Scientist: What surface does this minibinder cover on its target, the 5'-deoxynucleotidase VV1113?

The target is: MQESHFFAHLARMKLIQRWPLMRSVSSENVSEHSLQVAFVAHALALIKNKKFGGHINAERVAVLAMYHDSSEVLTGDLPTPVKYYNPEIAKEYKKIEAAAEQKLLSMLPEEFQEDFRPFVISQQTSEEEAQIVKQADSICAYLKCLEELSAGNHEFALAKKRLDITLAERKTPEMDYFLNTFAPSFELSLDEIS

The starting binder is: MSREYRILLEVFDEMFDYAARRFGRDSSRDYDLVRDYAERQRARLRAAYEAGLSDEELYEVAERILKEFGFGDSQLVEFDVMVARLRR

In silico complex, binder last:
């Protein structure tokens, strides 16, 4: 029986702080973020299926969201160059990301690597599933802005305006349903939602 | 130099310094790549300022640079909050 370090590395997601530059009112680590994204992605998939004619495997999307930032345990919470304005930088970071994902996957016992591959290797996610996870990630950032604003942190006002535009650009019926139905509660206290 | 431009530079420099330290954690080459890239982008922001762009236009230039590097929604939120904090 061969030992594996996979879950010890994955567990380090809780040691990576999000929002590291601004020290928000409430802290958030990558594990907490990934779980929240999984909750929202699951809900988006269910809403799409039930109300808007979708055929998404909602549980699969939730698991995709759980792992979507897992390579950060090796790379840290780092931006990925999106536009190849400097080809040298983009090329190097693409290799670093792929290498981190593959290294993490390779820590699993060989007989399980193919079962985990679709979730650990981001390139294997379909465009439709990736869109839902991306939407969920943007919604979670938006919900953070609502929470901070309701806690009196008015510095988040511009960030909320930016995310309003981002969400409008990625708008789908299931996103609208989610935001209209669930987002207003994030402006309320626990007593108010009890 | 204008107050808004100074604020944008300060936040811009802080974000890229953070990125350089994180990408270069295990590699001085990666640290240098990010630092060199950031310096070229800093020159873009300076050129926009010297060309007389308004404070709003300079903010948009800085935002575009951050997106081009690959800063995601959460890092752009951090940018907005840090600028707002310094404006006080």
């Amino acid at each position: 029986m061969q030992e594996s370090h996979f879950f010890a590395h994955l567990a380090r997601m809780k040691l990576i702080q999000r929002w590291p530059l601004m020290r928000s009112v409430s802290s958030e680590n990558v594990s907490e973020h990934s779980l929240q994204v999984a909750f929202v992605a699951h809900a988006l998939a269910l809403i799409k299926n039930k109300k808007f004619g979708g055929h998404i495997n909602a549980e699969r999307v939730a698991v995709l969201a759980m792992y979507h930032d897992s390579s950060e345990v090796l790379t840290g919470d780092l931006p990925t160059p999106v536009k190849y304005y400097n080809p040298e930088i983009a090329k190097e970071y693409k290799k670093i990301e792929a290498a981190a994902e593959q290294k993490l996957l390779s820590m699993l016992p060989e007989e399980f690597q193919e079962d985990f591959r679709p979730f650990v290797i981001s390139q294997q996610t379909s465009e439709e599933e990736a869109q839902i996870v991306k939407q969920a990630d943007s919604i979670c950032a938006y919900l953070k802005c609502l929470e901070e604003l309701s806690a009196g942190n008015h510095e988040f006002a511009l960030a909320k305006k930016r995310l309003d535009i981002t969400l409008a650009e990625r708008k789908t019926p299931e996103m609208d349903y989610f935001l209209n139905t669930f987002a207003p509660s994030f402006e309320l206290s626990l007593d108010e939602i009890s | 130099m204008s107050r808004e431009y100074r604020i944008l530079l300060e936040v811009f420099d802080e974000m890229f310094d953070y990125a350089a330290r994180r990408f270069g954690r295990d590699s001085s080459r990666d640290y240098d790549l990010v630092r060199d890239y950031a310096e070229r982008q800093r020159a873009r922001l300076r050129a926009a300022y010297e060309a007389g762009l308004s404070d709003e236009e300079l903010y948009e230039v800085a935002e575009r640079i951050l997106k081009e590097f690959g800063f995601g929604d959460s890092q752009l939120v951090e940018f907005d909050v840090m600028v707002a904090r310094l404006r006080r």

Colleague: The binder's fourth helix lies between the target's Trp19 to Met22 loop and a helical face bearing Phe156 and Arg162. Its first three helices reach the target stretch around Leu78, Pro79 and Ile89. Every binding outcome here comes from a predicted interface, so structures and outcomes alike are computed, not measured.

Scientist: Would p.Val77Met leave it binding any differently from the start?

Colleague: No, predicted binding is essentially the same. Binder Val77, in helix four, nestles among target Trp19, Cys145, Phe156, Ala159 and Leu163. Methionine keeps all but Leu163, so this hydrophobic pocket seems to tolerate a flexible chain. The start remains the current lead.

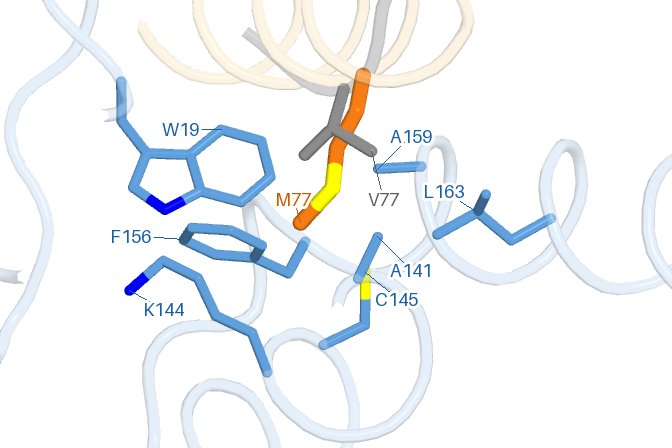
The p.Val77Met site, with the old side chain gray, the new one orange, and target residues including Trp19, Cys145 and Phe156 blue. Only one of the repeated predictions is pictured each time, with dashes for its possible hydrogen bonds; some don't hold up in repeat predictions, and the text doesn't count them.

Scientist: In what direction, if any, would p.Gln41Lys/p.Leu76Arg move binding?

Colleague: Downward, in the prediction. Binder Gln41, in helix two, has no lasting target contact, while Leu76, in helix four, rests against target Arg162. The mutant cannot be placed reliably. Repulsion between arginines is plausible, but neither substitution is tested alone, and neither is kept.

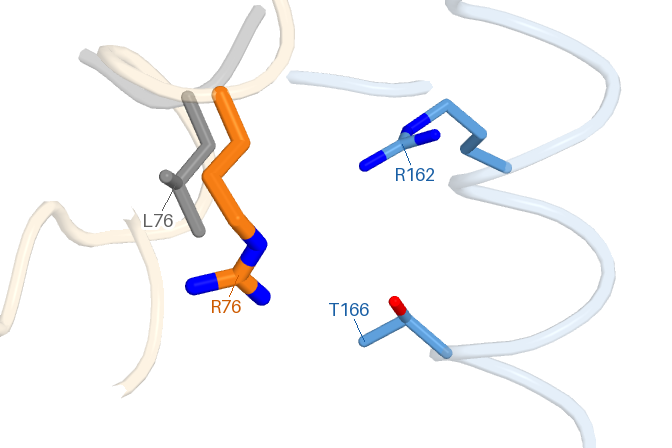
The p.Leu76Arg site with target Arg162 and Thr166.

Scientist: Does p.Val81Ala make it a weaker binder?

Colleague: Yes, it is predicted to be weaker, so valine stays. Binder Val81, in helix four, touches target Met22, Glu155 and Phe156. The mutant's placement is uncertain, but alanine probably leaves that space underfilled.

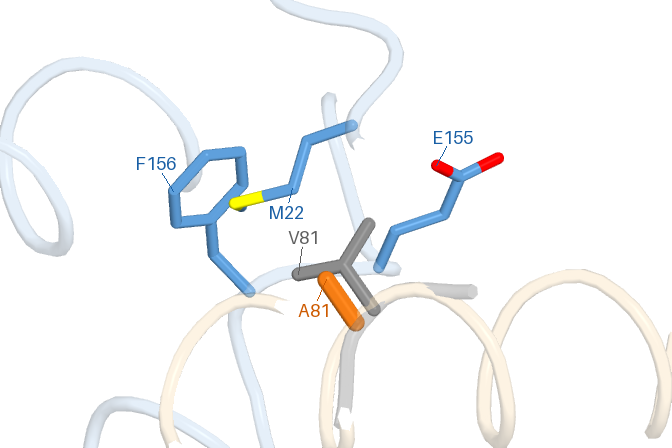
The p.Val81Ala site with target Met22, Glu155 and Phe156.

Scientist: If I drop p.Val77Phe/p.Val81Met, would I miss a better binder?

Colleague: No, drop it; computed binding falls sharply. Both binder valines sit against target Phe156, and enlarging them together leaves no trustworthy bound model. Crowding is a reasonable guess, though I cannot assign it to either substitution.

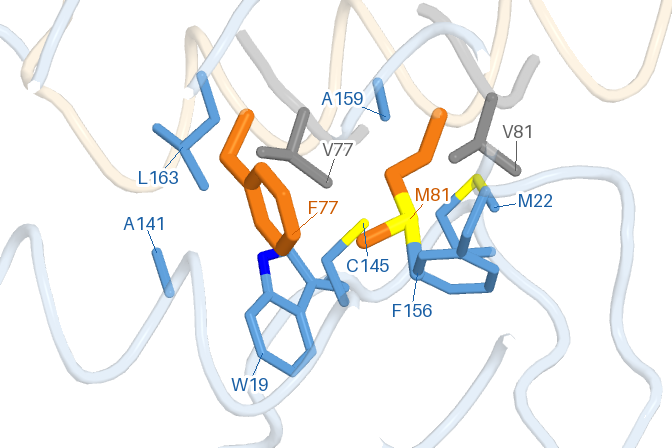
The p.Val77Phe/p.Val81Met sites with target residues including Trp19, Met22, Cys145 and Phe156.

Scientist: Is the p.Asp80Glu mutant a stronger binder?

Colleague: No, it is expected to be weaker. Binder Asp80, in helix four, lies against target Leu158 and Ala159 and forms a salt bridge with Arg162. Glutamate keeps the charge, so its extra length may be the trouble, although the mutant has no dependable structure to inspect. Aspartate stays.

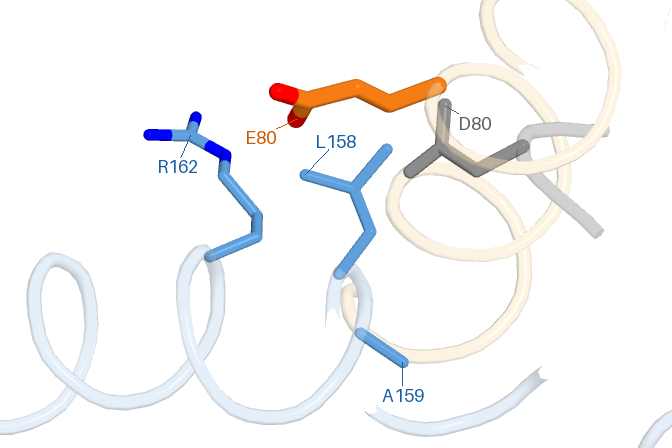
The p.Asp80Glu site with target Leu158, Ala159 and Arg162.

Scientist: Would p.Asp30Leu bind any differently from the current lead?

Colleague: Yes, far more strongly, by prediction. Binder Asp30, in helix two, only grazes target Ile96, whereas leucine settles against target Ile89 and Glu92. Binder Val34 also reaches target Ile89. Leucine probably covers hydrophobic surface while removing a negative charge near the target's glutamate. This mutant becomes the current lead.

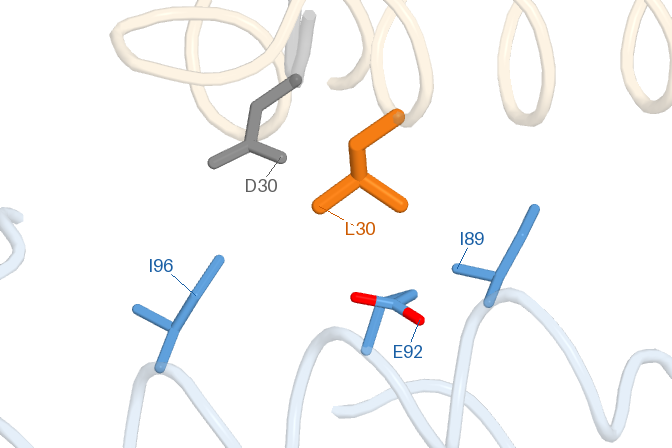
The p.Asp30Leu site with target Ile89, Glu92 and Ile96.

Scientist: Does p.Phe69Val weaken binding?

Colleague: Yes, modelled binding is weaker. Binder Phe69, in helix three, contacts target Pro79 and Ile89. Valine preserves the backbone hydrogen bond to target Val82 but loses those contacts, presumably for lack of reach. Binder Gly70 also loses its backbone bond to target Thr80. Phenylalanine stays.

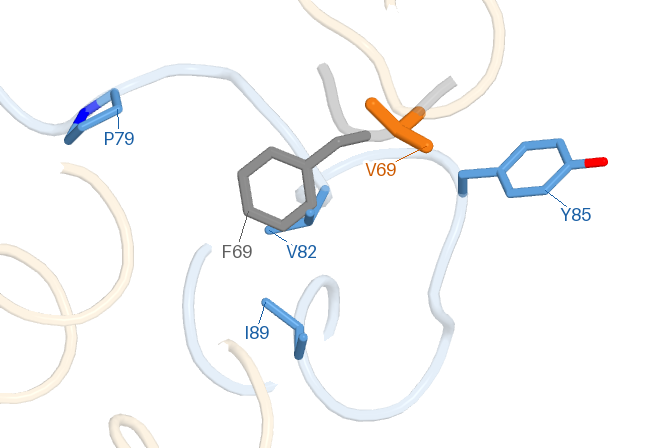
The p.Phe69Val site with target Pro79, Val82, Tyr85 and Ile89.

Scientist: Which way, if any, would p.Glu63Pro move binding?

Colleague: Upward, according to the prediction, making this the current lead. Either residue at this spot in binder helix three leans on target Arg162. Binder Met15 regains contact with target Leu21, while binder Phe69 loses its hold on target Pro79 and Val82. These mixed changes do not explain the gain.

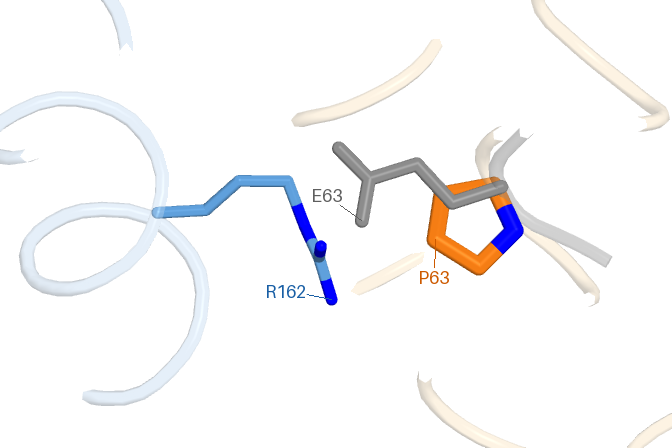
The p.Glu63Pro site with target Arg162.

Scientist: Would leaving out p.Asp80Glu on this new background mean missing a better binder?

Colleague: No, leave it out; predicted binding declines steeply. Glutamate retains aspartate's contacts with target Leu158, Ala159 and Arg162, salt bridge included, but binder Tyr59 loses a hydrogen bond to that arginine. The longer chain may disturb the local geometry, which would fit both results for this substitution.

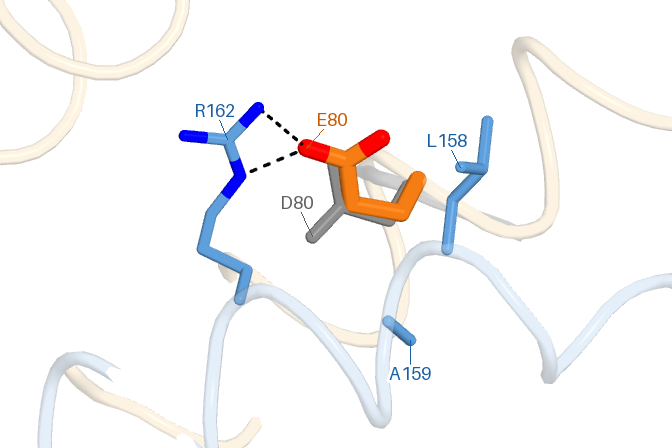
The p.Asp80Glu site with target Leu158, Ala159 and Arg162.

Scientist: Is p.Arg25Ser/p.Phe69Leu a stronger binder?

Colleague: No, it is computed to be weaker and is set aside. Binder Arg25, in helix one, donates a hydrogen bond to the backbone of target Thr75; serine makes no persistent contact. Binder Phe69 now only brushes target Pro81, and leucine just skims Thr80 and Pro81. The lost bond may matter, but the two effects cannot be separated.

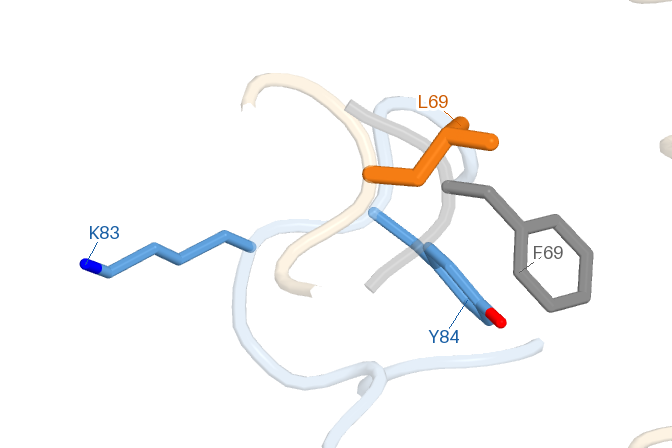
The p.Phe69Leu site with target Lys83 and Tyr84.

Scientist: Would p.Met82Phe change how well it binds?

Colleague: No, expected binding is about the same, so the current lead stands. Binder Met82, in helix four, rests on target Leu21, which phenylalanine hardly reaches. Meanwhile, binder Phe69 recovers its contacts with target Pro79 and Val82, so gains and losses may cancel.

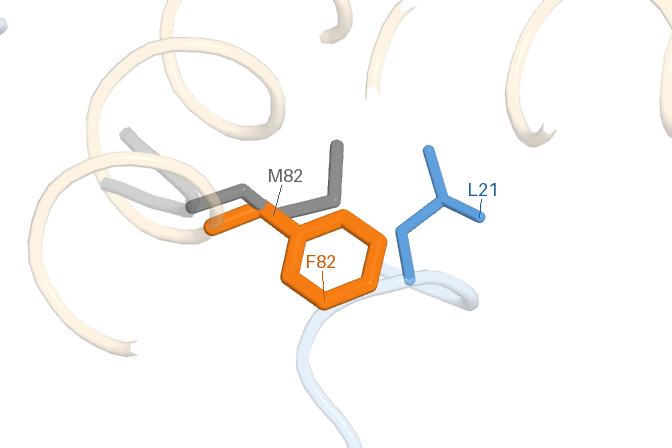
The p.Met82Phe site with target Leu21.

Scientist: In what direction, if any, would p.Tyr18Trp/p.Asp26Leu take binding?

Colleague: Upward, in the model, and both helix-one substitutions carry forward. Tryptophan keeps tyrosine's contacts with target Pro20 and Leu21 and adds Pro79. Binder Asp26 has no regular partner, whereas leucine meets target Thr75, Leu78 and Ile96. Binder Glu78 also gains a hydrogen bond to the backbone of target Met22. Broader hydrophobic coverage probably helps, but the credit belongs to the pair.

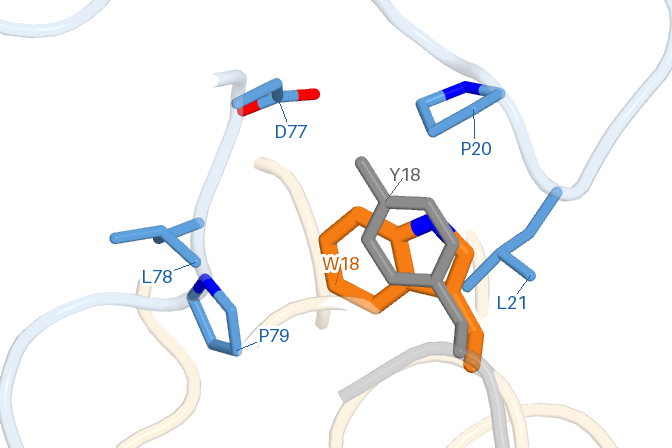
The p.Tyr18Trp site with target Pro20, Leu21, Asp77, Leu78 and Pro79.

Scientist: Does p.Glu78Ile/p.Asp80Glu make it a weaker binder?

Colleague: Yes, far weaker by prediction, so neither is kept. Binder Glu78, in helix four, lies along target Trp19, Leu21 and Met22 and hydrogen-bonds to the backbone of the latter two. Isoleucine still touches that loop but cannot make those bonds. Binder Glu80 keeps the salt bridge to target Arg162, while binder Tyr59 again loses its bond there. Since p.Asp80Glu is unfavorable alone, isoleucine's share is unclear.

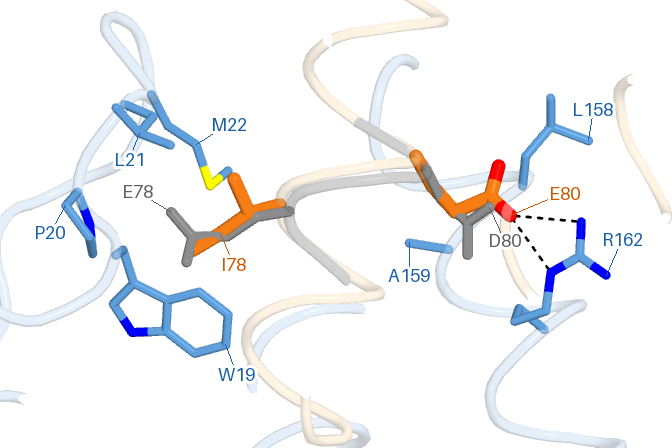
The p.Glu78Ile/p.Asp80Glu sites with target residues including Trp19, Leu21, Met22 and Arg162.

Scientist: Suppose I drop p.Glu78Ala. Would I miss a better binder?

Colleague: No, drop it; modelled binding declines. Alanine touches only target Met22, giving up Trp19, Leu21 and the backbone hydrogen bonds. This single substitution suggests that glutamate's reach, its hydrogen bonding, or both help hold the target loop.

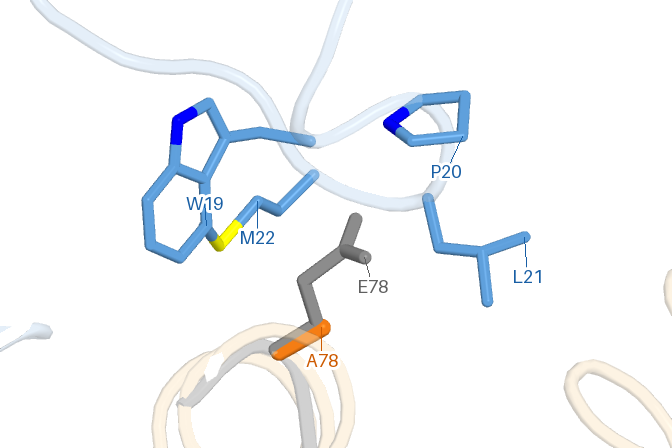
The p.Glu78Ala site with target Trp19, Pro20, Leu21 and Met22.

Scientist: Is the p.Pro63Ser mutant a stronger binder?

Colleague: Yes, it is predicted to be stronger and becomes the current lead. Proline simply touches target Arg162, whereas serine hydrogen-bonds to it. Binder Arg22 also gains a bond to the backbone of target Asp77, and binder Arg29 a salt bridge with target Glu88. With proline preferred to glutamate, and serine to proline, the site may suit a compact, uncharged residue, especially one that accepts a hydrogen bond.

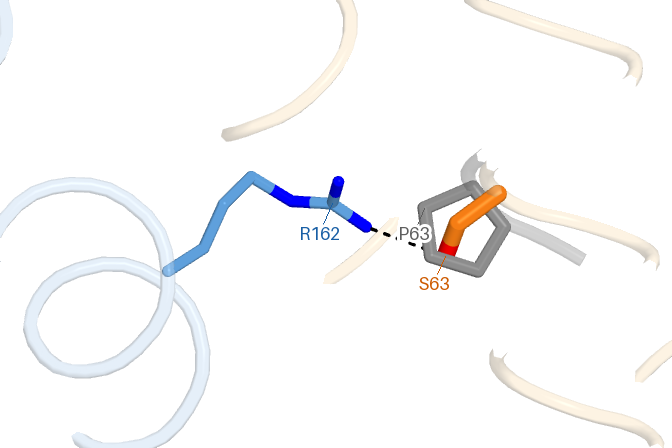
The p.Pro63Ser site with target Arg162.

Scientist: Which design ranks highest overall?

Colleague: That one, carrying p.Tyr18Trp/p.Asp26Leu/p.Asp30Leu/p.Glu63Ser relative to the start. Its predicted binding is far stronger than the start's, and its interface is modelled with confidence.

Its sequence is: MSREYRILLEVFDEMFDWAARRFGRLSSRLYDLVRDYAERQRARLRAAYEAGLSDEELYEVASRILKEFGFGDSQLVEFDVMVARLRR

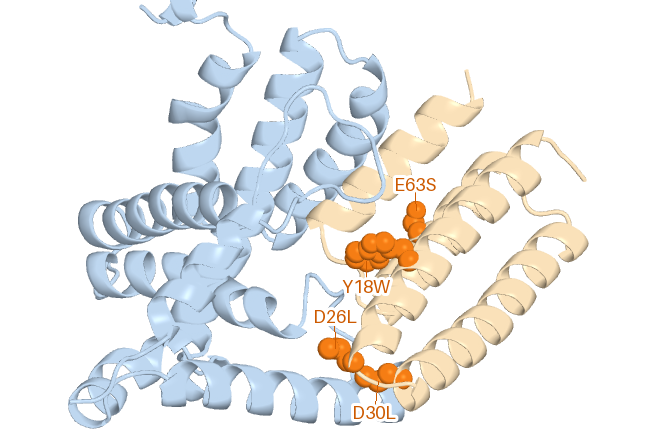
The whole final complex, with the target pale blue, the binder pale orange, and side chains that differ from the start as orange spheres.

Scientist: So what does this target want from a binder?

Colleague: The predictions favor hydrophobic coverage around target Leu78, Pro79, Ile89 and Ile96. Binder Leu30 is the clearest case, with Trp18 and Leu26 supported as a pair and Phe69 preferred to valine. On binder helix four, they favor moderate hydrophobic side chains: valine or methionine at 77, and valine at 81. Position 82 accepts methionine or phenylalanine.

The favored polar contacts are particular: binder Glu78 against the backbone of target Leu21 and Met22, and binder Asp80 and Ser63 against target Arg162. The predictions argue against shrinking binder residues 78 or 81 to alanine, enlarging 77 and 81 together and, less certainly, placing arginine at 76. They also disfavor lengthening Asp80 to glutamate, even when its salt bridge survives.